Scientist: The target is a Rieske domain-containing protein from Candidatus Marinimicrobia.

Target sequence: MTNQDAWTNVCPVRDIPKGEGRNFMINGLNVVIFHSNKGFFCRSGLCKHNNVKLELGRISGDVVTCPFHNWQYQISTGKGVSPDWTQLDCYPLEIRSDDIWVQAGKPHNAMDDAIDTSRYNW

Starting binder sequence: GPPPSLSPAELRRYREAVLRLLRRWARRGEFNYTEEEAVAYFTRYFPNRRLARIVREVFRKVRREAAAAR

Modelled complex:
Amino acid sequence: MTNQDAWTNVCPVRDIPKGEGRNFMINGLNVVIFHSNKGFFCRSGLCKHNNVKLELGRISGDVVTCPFHNWQYQISTGKGVSPDWTQLDCYPLEIRSDDIWVQAGKPHNAMDDAIDTSRYNW
Amino acid sequence: GPPPSLSPAELRRYREAVLRLLRRWARRGEFNYTEEEAVAYFTRYFPNRRLARIVREVFRKVRREAAAAR
């Protein structure tokens, strides 16, 4: 059983320059740490469409675009931009002495994720 | 539901994304993988023979670029 309150020292901030994302395996979870124009954010690491690692996405400002069907997510909120009914899981992130720390346990998500998955109809 | 079948445009965009990432890793001295490790890394959660072939081709290209730059 994983301690979901534990913080993990992931990497130095300089390992993820602005405009980049990098996937990590933390406590059995695949997450992505993005450096958007709004700062650093930790999100679920796989695109909801094809399970492609989102570090492969292209970042413009605060939006990441997955390469397959150009599904887009707003990095700072995890919310889908196109399509707008998707949501990435969000995990707490702190910067401590130029290192990125993440609490990647079970996500503390709004009910929107559950609603979106129950309404998945393609 | 499962993702749709892969089109040529999807494969091209995937190739470009993998190439961009592997070149970034190579420039930063982080390109210390075997070919099979790279294939497993990129295709673990979406296994597909055409994607694996793309990763192999791109990996070999970047390895040649890195060797030529030394």
């Amino acid at each position: 059983m994983t301690n979901q309150d534990a913080w993990t020292n992931v990497c130095p901030v300089r390992d993820i320059p602005k405009g980049e994302g990098r996937n990590f395996m933390i406590n059995g979870l695949n997450v992505v740490i993005f450096h958007s124009n709004k700062g650093f954010f930790c999100r679920s690491g796989l695109c909801k469409h094809n399970n492609v690692k989102l570090e492969l996405g292209r970042i413009s400002g605060d939006v990441v675009t997955c390469p397959f069907h150009n599904w887009q997510y707003q990095i700072s909120t995890g919310k889908g931009v196109s399509p707008d009914w998707t949501q990435l899981d969000c995990y707490p992130l702190e910067i401590r002495s130029d290192d990125i720390w993440v609490q990647a346990g079970k996500p503390h998500n709004a009910m929107d994720d559950a609603i979106d998955t129950s309404r998945y109809n393609w | 539901g499962p993702p749709p079948s892969l089109s040529p445009a999807e494969l091209r965009r995937y190739r470009e994304a993998v190439l961009r990432l592997l070149r970034r890793w190579a420039r930063r001295g982080e390109f210390n993988y075997t070919e099979e490790e790279a294939v497993a890394y990129f295709t673990r959660y979406f296994p597909n023979r055409r994607l694996a072939r793309i990763v192999r081709e791109v990996f070999r290209k970047v390895r040649r670029e890195a060797a030529a730059a030394r």

All structures and binding outcomes here are computed, not measured.

What does A9E+E10D do in the first trial?

Colleague: Predicted affinity rises, making this the current lead. Binder position 9 makes no lasting contact either way. In helix 1, D10 keeps the glutamate's contacts with the target's F68 and H69 and adds a hydrogen bond to the H69 backbone, as does binder S5. The shorter acid may let this end settle against the target loop, though neither substitution is tested alone.

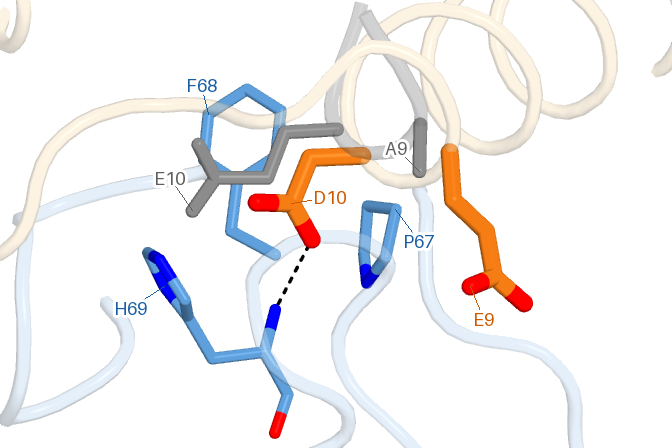
E10D and A9E near target P67, F68 and H69, with old side chains gray, new ones orange and target residues blue. Only one of the repeated predictions is pictured each time, with dashes for its possible hydrogen bonds; only those that persist from model to model count as bonds in the text.

Scientist: And R28K+Y41W?

Colleague: It underperforms badly in silico, with no reliable binding pose. Binder R28 forms a salt bridge with target E20, while Y41, in helix 2, rests against target K53 and E55 and hydrogen-bonds to both. Lysine has less reach and tryptophan is bulkier, with no hydroxyl; either could be responsible.

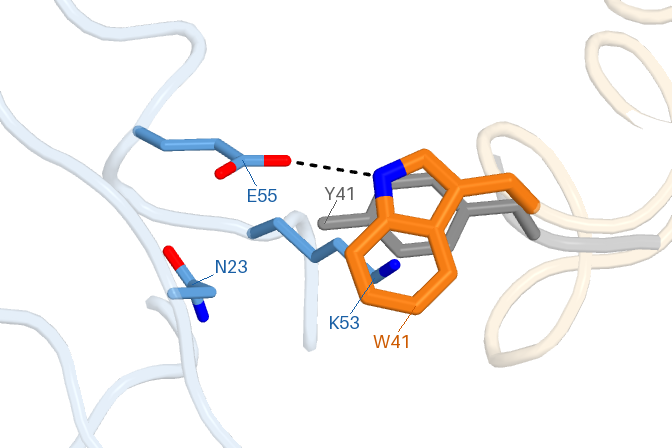
Y41W beside target N23, K53 and E55.

Scientist: What about R20E+Y41F?

Colleague: It is predicted to bind far worse, and its placement is uncertain. Binder R20 donates a hydrogen bond to the target's L56 backbone, which glutamate cannot do. Phenylalanine keeps the ring at 41 but lacks the hydroxyl that can bond to target E55.

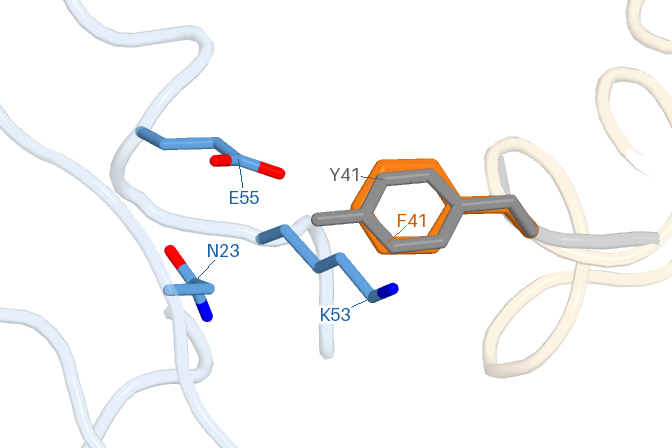
Y41F, overlaid on the earlier pose, with target N23, K53 and E55.

Scientist: How does A17Y+Y45W fare?

Colleague: Predicted affinity falls sharply, and no convincing complex emerges. Binder A17, in helix 1, sits against target L56, and the loop residue Y45 lies on target L46 and K53. Both replacements are larger, so crowding is plausible.

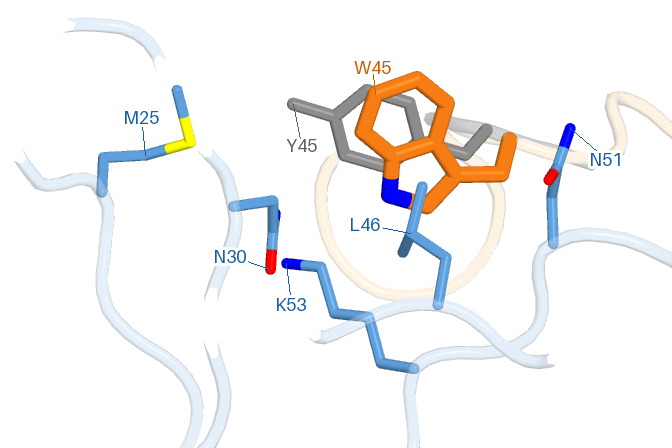
Y45W, overlaid on the earlier pose, among target M25, N30, L46, N51 and K53.

Scientist: What happens with L6V+Y41K?

Colleague: It underperforms by a wide margin in silico. Binder V6 still touches target F68, as leucine does. K41 keeps the backbone hydrogen bond to target K53 but loses the ring's packing and the bond to E55. It also puts a positive charge beside K53, so position 41 is the likelier cause.

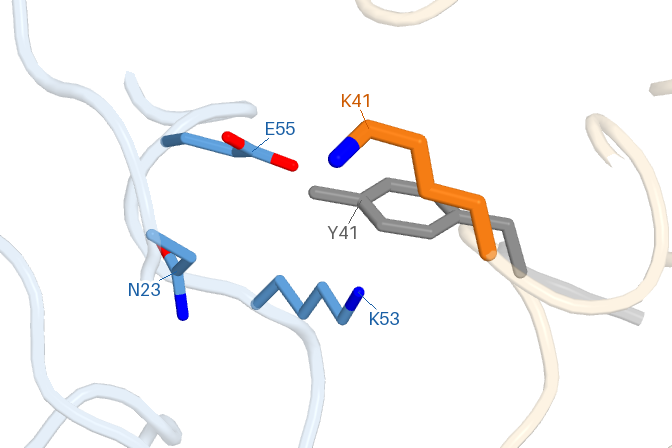
Y41K next to target N23, K53 and E55.

Scientist: And R20H+Y41L?

Colleague: Modelled binding is much worse, with no dependable pose. Histidine may be too short to reach the target's L56 backbone, and leucine offers target K53 and E55 neither ring nor hydroxyl. Every replacement of binder Y41 so far accompanies a large drop, though always alongside another substitution.

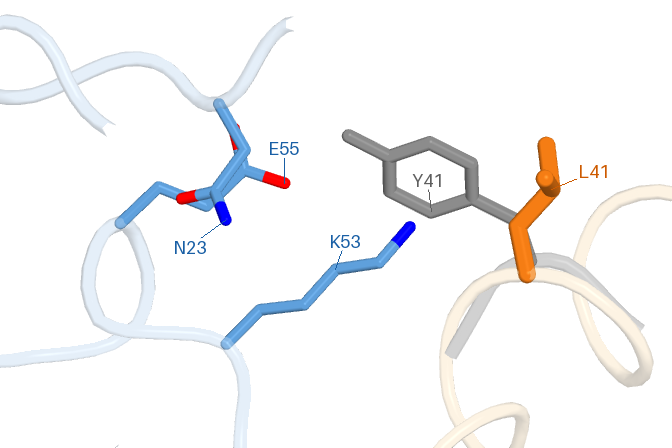
Y41L, overlaid on the earlier pose, with target N23, K53 and E55.

Scientist: What comes of L21M+Y45R?

Colleague: A steep fall in predicted affinity, and the binder's position is unresolved. In the current lead, L21 on helix 1 touches target E55. Arginine at 45 would swap a ring lying on target L46 and K53 for a charge that could repel that lysine.

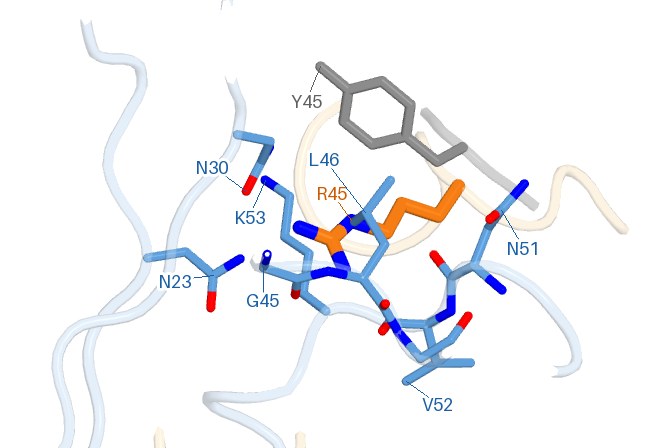
Y45R, overlaid on the earlier pose, near target N30, L46, N51 and K53.

Scientist: How about Y14V+R24K?

Colleague: It is predicted to bind much worse and yields no trustworthy pose. Both sit in the binder's helix 1, where Y14 meets target F68 and R24 pairs with target E20. Valine gives up the aromatic surface, and lysine keeps the charge but has fewer hydrogen-bonding options.

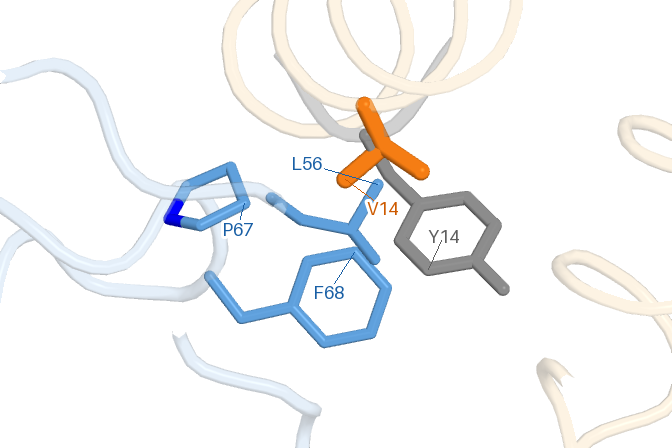
Y14V facing target L56, P67 and F68.

Scientist: What does R13N+A17G do?

Colleague: It outperforms in silico and becomes the current lead. Binder N13 stays against target P67 but loses arginine's hydrogen bonds to P67 and N70, while binder E9 gains one to N70. G17 only grazes target L56. Smaller residues may let helix 1 seat more comfortably, but the contacts alone don't explain the gain.

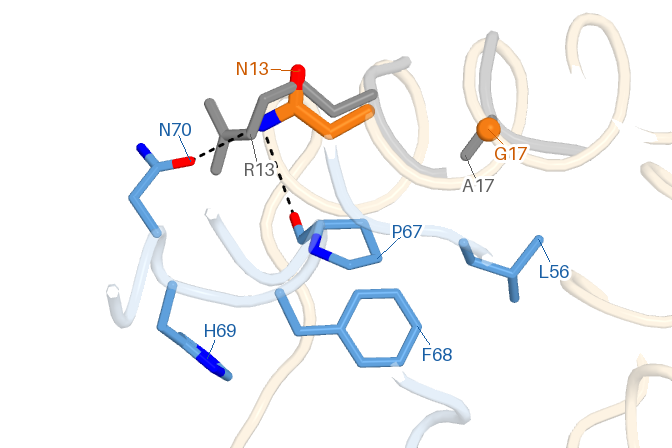
R13N and A17G near target L56, P67, F68, H69 and N70.

Scientist: And N13F+Y45N on top of that?

Colleague: Predicted affinity drops heavily. Binder F13 touches target R58 as well as P67, but the bond from binder E9 to target N70 disappears. N45 keeps tyrosine's contacts with target L46 and N51 yet loses K53, suggesting that it is too small to span this patch.

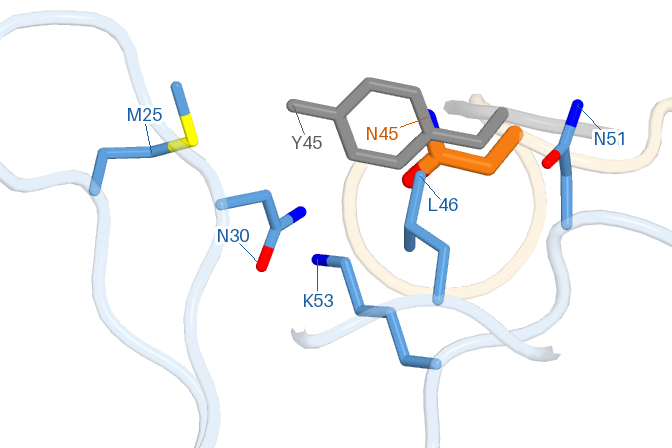
Y45N among target M25, N30, L46, N51 and K53.

Scientist: What about Y14R+R24Y?

Colleague: It underperforms severely in silico, without a credible pose. Binder Y14 now nestles among target V52, L56 and F68, a hydrophobic patch poorly suited to arginine's charge. Tyrosine at 24 also cannot form the salt bridge to target E20.

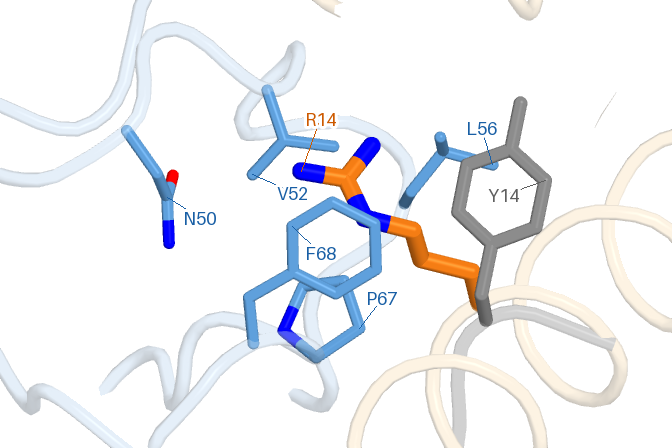
Y14R, overlaid on the earlier pose, near target V52, L56 and F68.

Scientist: How does L21V+R44E turn out?

Colleague: It is predicted to bind better and takes over as the current lead. Binder V21 touches target L56 in addition to E55, and binder V18 also reaches L56. In the loop after helix 2, R44 has no stable contact, whereas E44 forms a salt bridge with target K53. Snugger packing and complementary charge could both contribute.

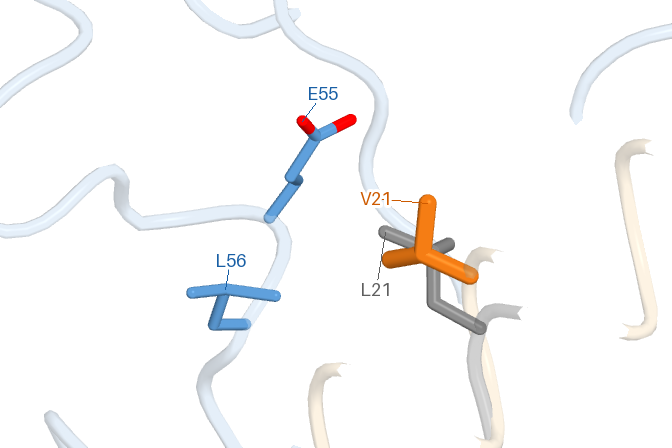
L21V against target E55 and L56.

Scientist: And R28Y+N48D?

Colleague: Predicted affinity is essentially unchanged, so the current lead stays. Binder R28 now pairs with target D15 but also lies near the positive R14. Tyrosine gives up both and just brushes target P17, so the lost attraction and repulsion may cancel. Binder position 48 makes no lasting contact either way.

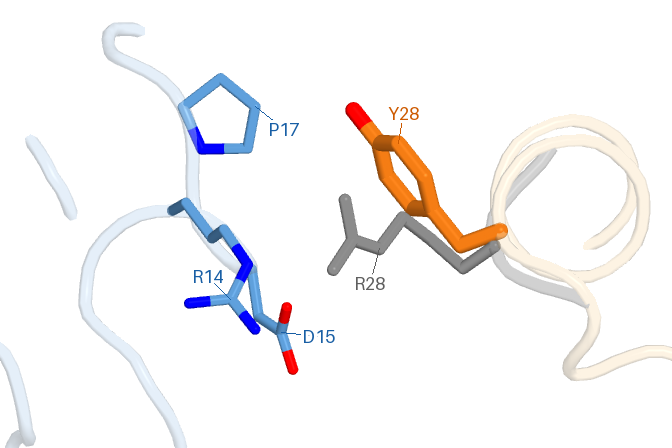
R28Y near target R14, D15 and P17.

Scientist: What does G17A+E44S give?

Colleague: It underperforms in silico. Binder S44 loses the salt bridge and scarcely reaches target K53. A17 gains contact with target L56 and P67, but binder V18 loses L56 and V21 loses target E55. Even a methyl group may displace the helix, although the missing charge could also explain the drop.

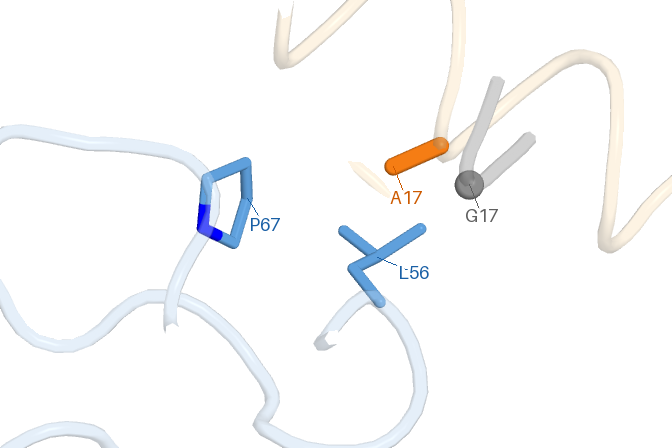
G17A beside target L56 and P67.

Scientist: What about D10E+Y14K?

Colleague: Predicted affinity falls. Binder E10 loses aspartate's hold on target F68 and H69. K14 still touches F68 and bonds to the target's P67 backbone, but leaves V52 and L56. Binder S5, L6 and N13 lose contacts too, suggesting that this whole end loosens.

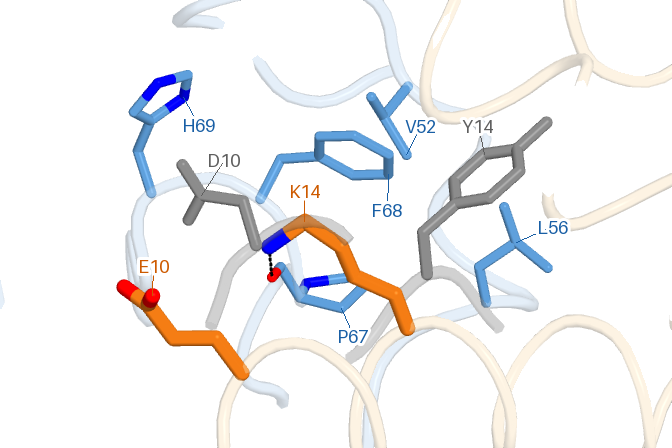
Y14K and D10E near target V52, L56, P67, F68 and H69.

Scientist: And E30K+Y45L?

Colleague: That pair is predicted to bind worse. In the loop after helix 1, binder K30 loses glutamate's salt bridge to target R22. L45 keeps only target L46, giving up N51, K53 and a hydrogen bond to N30. Hydrophobicity alone seems a poor replacement for tyrosine.

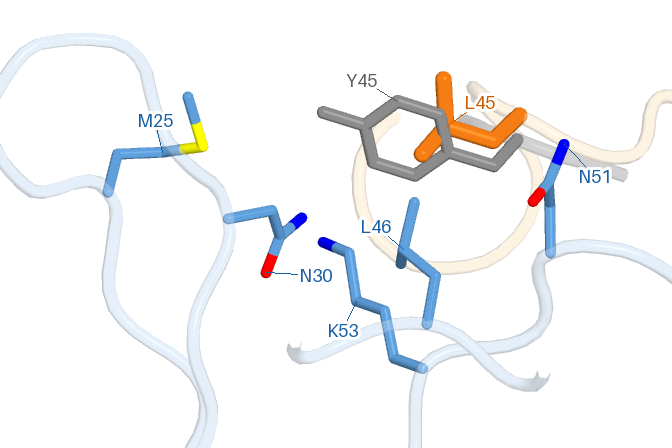
Y45L among target M25, N30, L46, N51 and K53.

Scientist: How does D10E+E30D do?

Colleague: Although both charges are preserved, predicted affinity declines. The shorter binder D30 hardly reaches target R22. E10 keeps its contacts with target F68 and H69, but binder S5 loses its bond to H69 and Y14 loses target V52. Side-chain length appears to matter at one or both positions.

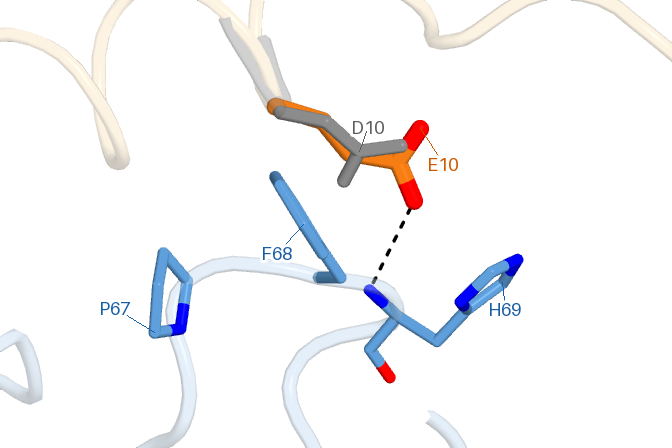
D10E beside target P67, F68 and H69.

Scientist: Which design is best overall?

Colleague: The one carrying A9E+E10D+R13N+A17G+L21V+R44E. It is predicted to bind far better than the start, with a confidently modelled interface.

Its sequence: GPPPSLSPEDLRNYREGVLRVLRRWARRGEFNYTEEEAVAYFTEYFPNRRLARIVREVFRKVRREAAAAR

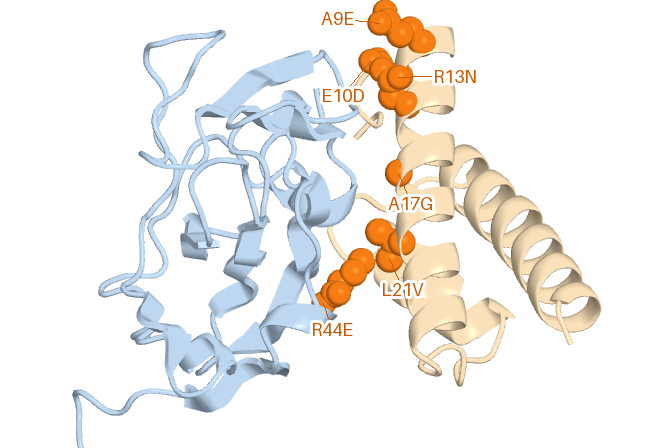
The final complex, with the target pale blue, the binder pale orange and side chains that differ from the start as orange spheres.

Scientist: So what does this target want from a binder?

Colleague: The predictions favor hydrophobic cover for target V52, L56 and F68, centered on binder Y14 and supported by L6, V18, V21, F42, F46 and L51. They favor tyrosine at 41, against target K53 and E55, and at 45, across target L46, N51 and K53, with a hydrogen bond to N30.

Around this core, they prefer a short acid at binder position 10 for the target's H69 backbone, and glutamates at 30 and 44 for target R22 and K53. Binder R20 bonds to the target's L56 and G57 backbone, and R24 ends up paired with target E55. Helix 1 seems to fit best with compact residues at 13, 17 and 21, while position 28 looks more tolerant.

The predictions argue against replacing the tyrosines at 14, 41 and 45, adding bulk at 17, or placing positive charge near target K53 and R22. Since every trial pairs two substitutions, each single-position preference remains an inference.